Designing a minibinder against an acetolactate synthase small subunit

The target is the acetolactate synthase small subunit from Nitrososphaerota, or possibly one domain of it.

Target sequence: MKNEYLISTVVENKPGVLYRTANVFRQRGYNIRSISVGELRDNSMSKMTFVIEAEENAINQLVKVMNKQIDVVDVKILDPKRLIKKELALIKIYVKDQKMIPKIRDIANIGTIIDESVNSIIIEVTGTSEKITDFVELASDYGKIDISRTGLTAIERGE

Starting binder: SLEELIEELAEEAQKNNDIDSAFEALDKIIEALREASKKNGGSRWHLSLSMDKGEISFFVITFS

Computed backbone of the complex, before any changes:
């Protein structure tokens, strides 16, 4: 049975390391939904969060392979019971009726209006994948939707 | 500019619409962000690559 897994890796900041690290997943046929990357406080390292759909056995084997990579400092499967997940989306509404703008501003209070143009409004929403999806459905009543979303980033709570 | 370079790299990967092009773009964008960060006092950045439903997209956030 395939499930969604979030894999956290810490890797060295060297040319090509991130490409090679991500490519391990691709070459083995894993279904990669998204990759999020940011530098750690130590500028010599970066953290990558992979969202992967796979069977449990395949994920366990992937972790073993990743631990053998010379530039990989740490790899772990994030525990879904202790997981904080966030996604950021930019949602553009091509407003079909200018009279709707006050209502669009009302529903946008779950996020932040980034841009207002002649016939469009862009809203930034951060939250769960469900929150973003629900907002997109609601926003679609006001016009055509264009969306750009990051995919999940995540960290474990507690110790 | 940094934003223009990132857009060019992302657009080429999206036009090619294959995972190898996406990963090459990922690597190049990261190096550009690292260089800009060094020039701006270690400014932070975040980069996301989405390949959901066969569509490739990149998202970049920079912090000051």
């Amino acid at each position: 049975m395939k499930n969604e897994y979030l894999i956290s890796t810490v890797v060295e900041n060297k040319p090509g390391v991130l490409y090679r690290t991500a490519n391990v997943f691709r070459q083995r046929g894993y279904n990669i939904r998204s990759i999020s990357v940011g530098e750690l406080r130590d500028n010599s390292m970066s953290k990558m969060t992979f969202v992967i759909e796979a069977e449990e056995n395949a994920i366990n084997q992937l972790v073993k392979v990743m631990n053998k990579q010379i530039d990989v400092v740490d790899v772990k499967i994030l525990d879904p019971k202790r997981l904080i997940k966030k996604e950021l989306a930019l949602i553009k509404i091509y407003v079909k009726d200018q009279k709707m703008i006050p209502k669009i501003r009302d529903i946008a209070n779950i996020g932040t209006i980034i841009d207002e143009s002649v016939n469009s409004i862009i809203i930034e929403v951060t939250g769960t994948s469900e929150k973003i999806t629900d907002f997109v459905e609601l926003a679609s009543d006001y016009g055509k939707i264009d969306i750009s979303r990051t995919g999940l980033t995540a960290i474990e709570r507690g110790e | 500019s940094l934003e223009e370079l990132i857009e060019e790299l992302a657009e080429e990967a999206q036009k090619n619409n294959d995972i190898d092009s996406a990963f090459e773009a990922l690597d190049k964008i990261i190096e550009a962000l690292r260089e800009a960060s060094k020039k701006n006092g270690g400014s932070r950045w975040h980069l996301s690559l989405s390949m959901d439903k066969g569509e490739i997209s990149f998202f970049v956030i920079t912090f000051s």

Every structure and binding outcome described here was computed, and none was measured.

In the first trial, the binder bearing L49I was predicted to underperform the starting design. Position 49 sits in the binder's first strand, where its backbone hydrogen-bonded with target I35. Isoleucine kept that pairing and added packing against I35, so the contacts did not explain the decline. The starting sequence remained the working design.

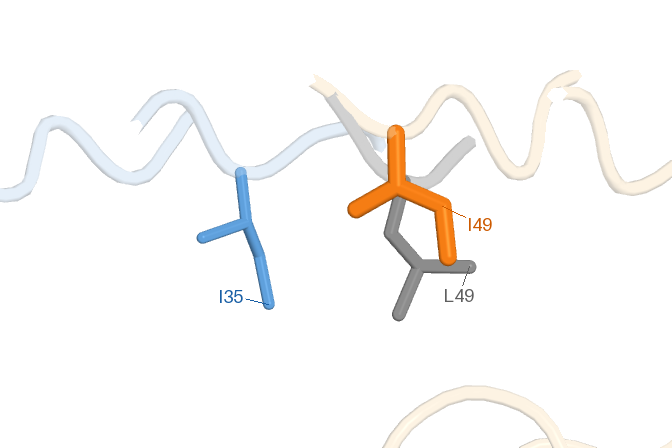
Binder substitution L49I beside target I35, with the old side chain in gray, the new one in orange and the target in blue. The close-ups each come from a single predicted structure, whose polar contacts are dashed; the text follows the consensus of the predictions, so the two can differ.

Trial 2 combined L47F and S48D in the first strand with F59Y in the second, and predicted affinity decreased sharply. Before the change, binder L47 paired with the backbone of target V37, binder S48 hydrogen-bonded to target S36, and binder F59 lay against target L88, L90 and T150. The variant could not be placed reliably on the target. Added bulk, a new charge or a hydroxyl near the leucines could each have been responsible.

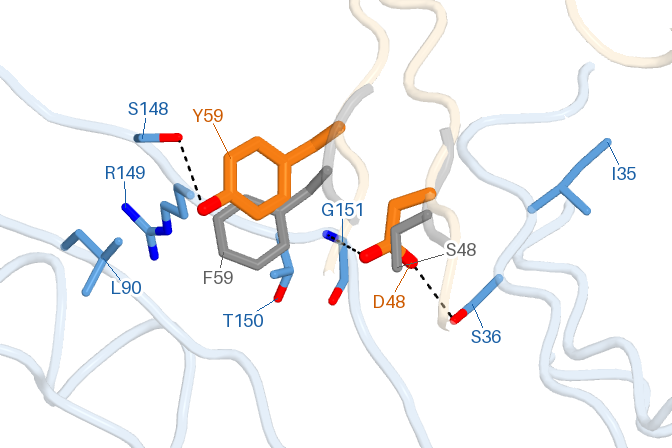
Binder substitutions F59Y and S48D, with target S36, L90, T150 and nearby residues.

With S48A alone in trial 3, the binder's modelled hold on the target was essentially unchanged. Alanine still packed against target T150 but could not hydrogen-bond to target S36, and binder H46 also lost its bond to the backbone of target V37. The serine hydroxyl therefore seemed dispensable. The working design kept S48.

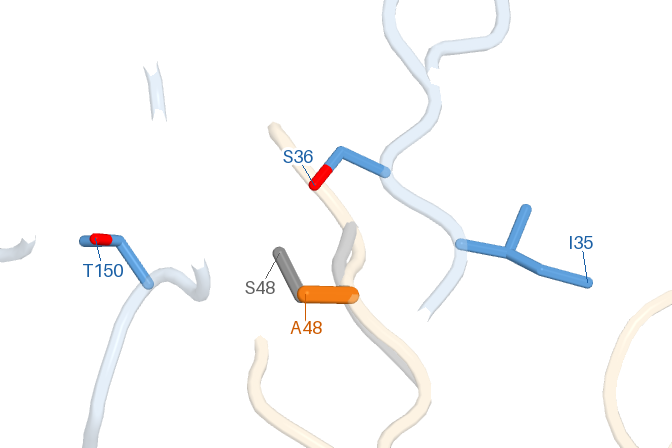
Binder substitution S48A, with target I35, S36 and T150.

In trial 4, the binder bearing E24V, L49E and S57A was predicted to fall far below the working design. Binder E24, in the second helix, had only grazed target Y19, and binder S57, in the second strand, had made no lasting contact. No dependable binding arrangement emerged for the variant. A carboxylate at position 49, beside hydrophobic target I35, was a plausible culprit, but it was not tested alone.

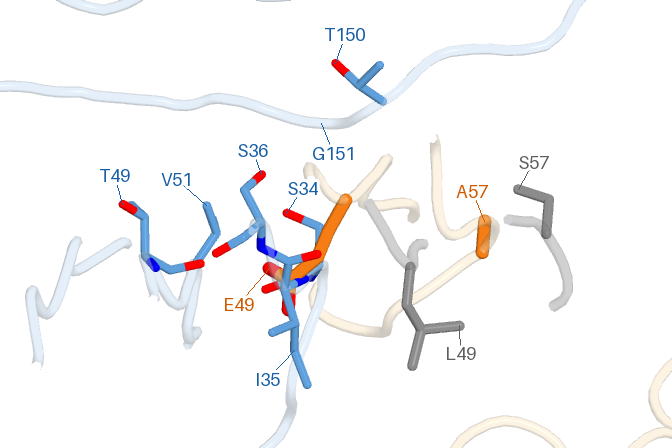
Binder substitutions L49E and S57A laid onto the earlier design's pose, with target S34, I35, S36 and nearby residues.

Trial 5 introduced S50R in the first strand, and predicted affinity increased. The serine had hardly reached target R33 and S34. The much longer arginine formed a salt bridge with target E87 and packed along target R149, T150 and G151. These gains apparently outweighed having a positive charge close to R149. Elsewhere, binder R44 gained a hydrogen bond to target N43, while binder D27 stopped packing on target Y19. This variant became the working design.

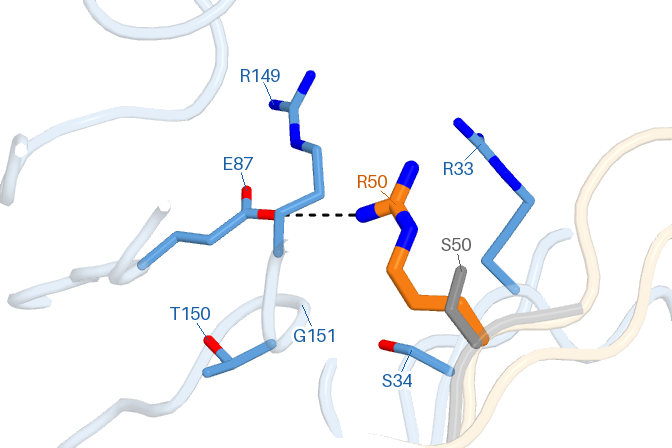
Binder substitution S50R, with target R33, S34, E87 and R149 to G151.

With L26I in trial 6, the modelled hold was weaker. From the second helix, the leucine had touched both L18 and I35 of the target, whereas isoleucine reached only L18. Branching closer to the backbone probably made it a poorer fit for this hydrophobic patch, and it is also less favorable in a helix. L26 stayed.

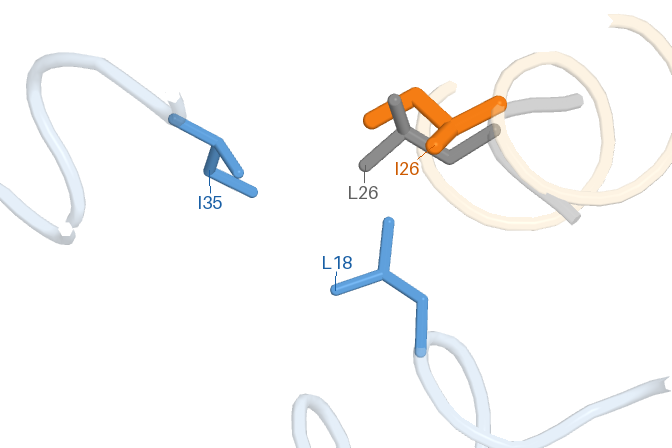
Binder substitution L26I, with target L18 and I35.

In trial 7, the binder bearing A25L, R44G and H46F was predicted to underperform the working design by a wide margin. Helix position 25 had no steady target contact with either side chain. In the loop before the first strand, glycine lost the arginine's hydrogen bonds to target N43 and the backbone of target L40. In the strand, F46 packed on target S36 and V37 but gave up the histidine's bond to the V37 backbone. A looser loop or crowding within the binder might have contributed, though the three effects could not be separated.

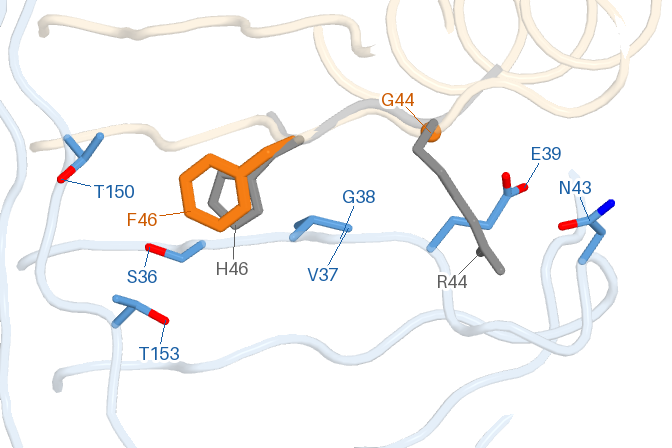
Binder substitutions H46F and R44G, with target S36 to E39, N43, T150 and T153.

Trial 8 combined F23Y, H46N and L49Y, and predicted affinity decreased greatly. From the second helix, binder F23 had nestled among target L18, A22, F25, I32 and I35. Tyrosine instead lay against target Y19, A22 and R26, suggesting that its hydroxyl was unwelcome in the hydrophobic pocket. Binder N46 hydrogen-bonded to target S36 and V37, and binder Y49 kept its strand pairing while packing on target S34 and I35. Leaving the pocket was the likeliest cost, although F23Y was not isolated.

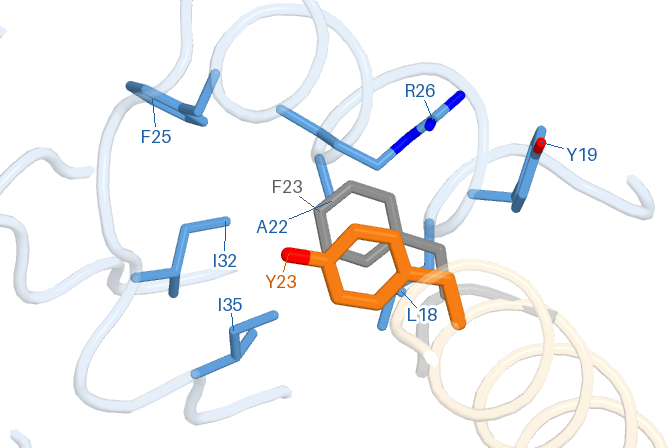
Binder substitution F23Y, with target L18, Y19, A22, F25, R26, I32 and I35.

Trial 9 revisited L49I, now alongside R50, and the modelled hold was again weaker. The backbone pairing with target I35 survived, and a few packing contacts appeared elsewhere, including binder M51 against I35. The contacts again offered no explanation, but two backgrounds now agreed in preferring leucine.

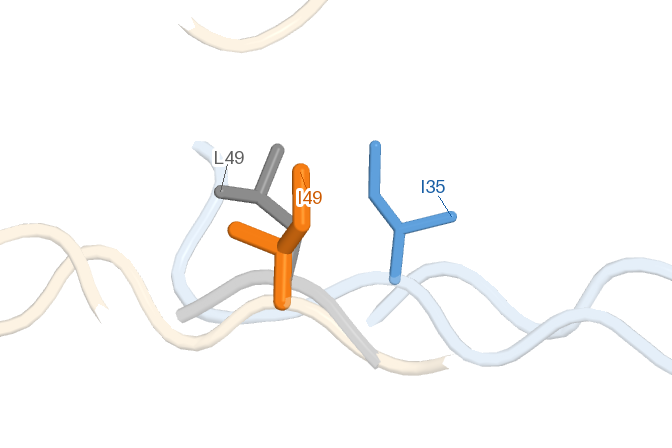
Binder substitution L49I in the R50 background, with target I35.

In trial 10, the binder bearing D20E, I30E and D52S was predicted to underperform the working design. In the second helix, E20 preserved the salt bridge to target R26, while E30 traded the isoleucine's packing on target V37 for contact with target L18. Strand position 52 only brushed target R33, before and after. Binder R34 also lost its salt bridge to target E39, and binder W45 lost contact with V37. Putting a charge among hydrophobic side chains at position 30 may have unsettled this whole region.

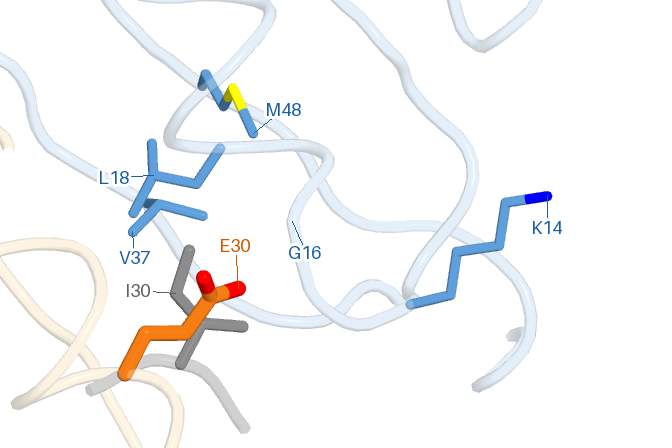
Binder substitution I30E, with target K14, G16, L18, V37 and M48.

Trial 11 combined R34N, H46M and F59Y, and predicted affinity decreased steeply. In the second helix, N34 kept a hydrogen bond to target N13 but lost the salt bridge to target E39. Binder M46 left target S36 and V37 for T153. Binder Y59 retained most of the phenylalanine's packing, including target L88 and L90, but lost target R149. Several modest losses may have added up.

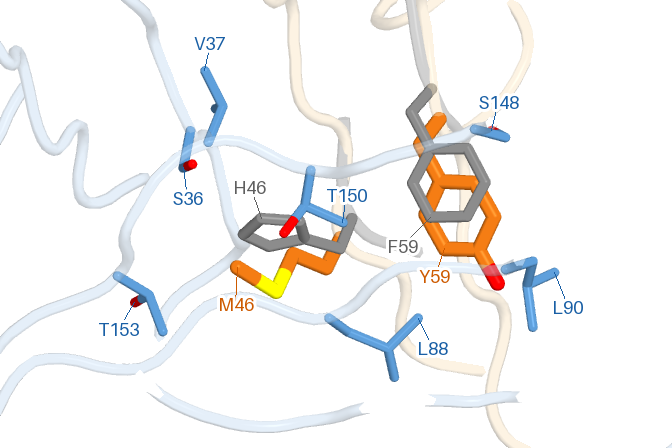
Binder substitutions F59Y and H46M, with target S36, V37, L88, L90, S148, T150 and T153.

With L47N in trial 12, the modelled hold was much weaker. The backbone hydrogen bonding to target V37 remained, and the neighboring binder residues even gained contacts with target S36, so lost contacts were not the explanation. Asparagine is polar and a poor strand former, and it may have destabilized the strand or its packing within the binder.

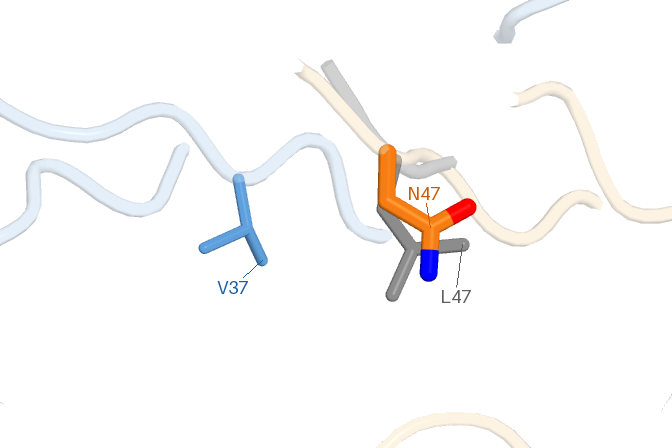
Binder substitution L47N, with target V37.

In trial 13, the binder bearing only R34N was predicted to underperform the working design. Arginine had hydrogen-bonded to and packed against target N13 while forming a salt bridge with target E39. The short, neutral asparagine scarcely reached either, which suggested that length and charge both helped. The decline was smaller than in trial 11, so the other substitutions there probably added a cost.

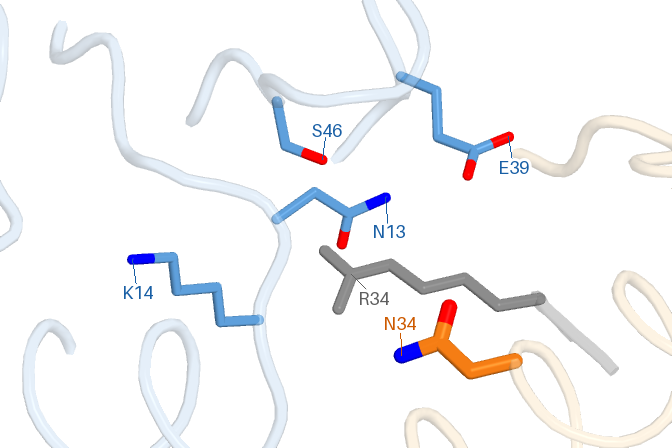
Binder substitution R34N, with target N13, K14, E39 and S46.

Trial 14 combined D20Q, L49M and F59P, and predicted affinity decreased markedly. Binder Q20 exchanged the salt bridge with target R26 for a hydrogen bond and packing with target Y19, while binder M49 kept the pairing with target I35. Proline at 59 lost all the packing on target L88, L90 and S148 to T150, and binder H46 lost its contacts too. Proline removes both the aromatic ring and a backbone hydrogen-bond donor from the second strand, making it the leading suspect.

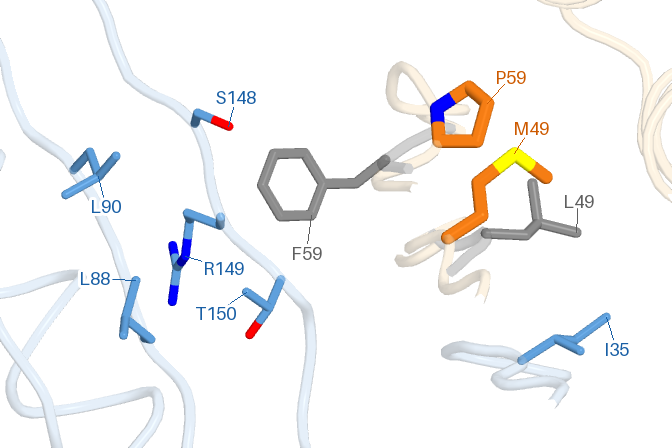
Binder substitutions F59P and L49M, with target I35, L88, L90 and S148 to T150.

With R44K in trial 15, the modelled hold was about the same. Lysine kept the hydrogen bond to target N43 and lost the one to the backbone of target L40. Either long, positive side chain seemed to serve in this loop, and the working design retained R44.

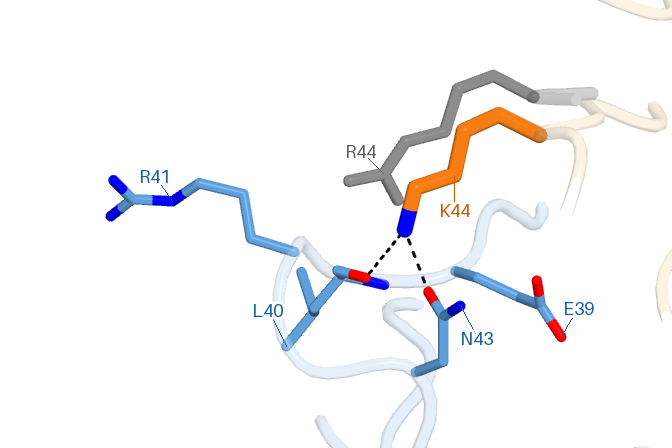
Binder substitution R44K, with target E39, L40, R41 and N43.

In trial 16, the binder bearing D20E, E24Y and H46F was predicted to outperform the working design. Binder E20 kept the salt bridge to target R26 and added packing on target Y19. Binder Y24 also packed on Y19, where the glutamate had made no steady contact. Binder F46 lay against target S36 and T150, giving up the histidine's hydrogen bond to target V37. Broader nonpolar contact plausibly explained the gain, though no single substitution could be credited. D20E and H46F had each appeared in a poorer combination earlier, which showed why a group's result should not be assigned to every member. All three were carried forward.

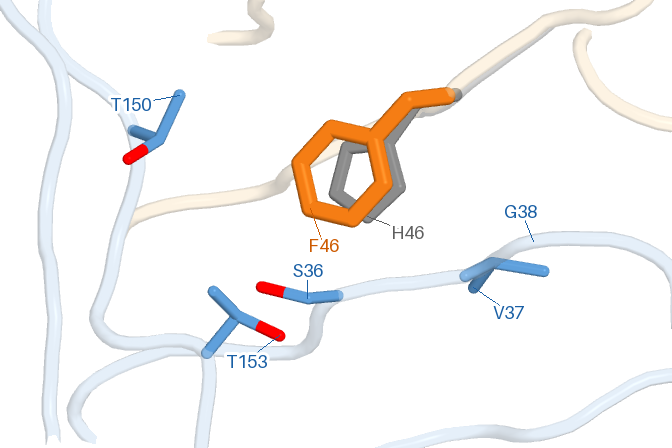
Binder substitution H46F, with target S36, V37, G38, T150 and T153.

That variant was the best overall. It carried D20E, E24Y, H46F and S50R, had a confidently modelled interface and was predicted to bind far better than the start.

Final binder: SLEELIEELAEEAQKNNDIESAFYALDKIIEALREASKKNGGSRWFLSLRMDKGEISFFVITFS

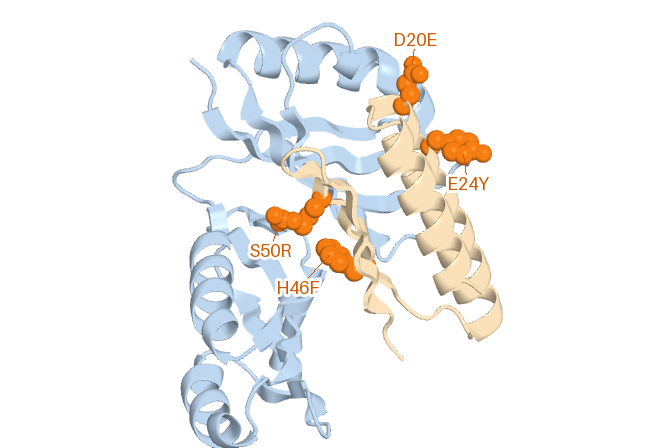
The final complex, with the target in pale blue, the binder in pale orange and the side chains that differ from the start as orange spheres.

For this target, the predictions favored a binder strand paired with target R33, I35 and V37 through binder M51, L49 and L47. Leucine was preferred at both 47 and 49, even though their main contacts were through the backbone. Beside the strand, the helix covered the hydrophobic surface around target L18, A22, I32, I35 and V37 with binder F23, L26 and I30. Binder F59 covered a second patch at target L88 and L90.

Around those patches, the predictions favored long charged side chains: arginine at binder 50 for target E87, arginine at 34 for target E39 and N13, and an acid at 20 for target R26. Aromatic rings at binder 24 and 46, against target Y19 and T150, were favored as part of a combination. Binder 48 accepted serine or alanine, and 44 accepted arginine or lysine.

The clearest things to avoid, each predicted to weaken binding on its own, were isoleucine at binder 26 or 49 and asparagine at 34 or 47. Tyrosine at 23 or 59, acids at 30, 48 or 49, glycine at 44 and proline at 59 also looked unfavorable, but they were seen only in combinations and deserve less certainty.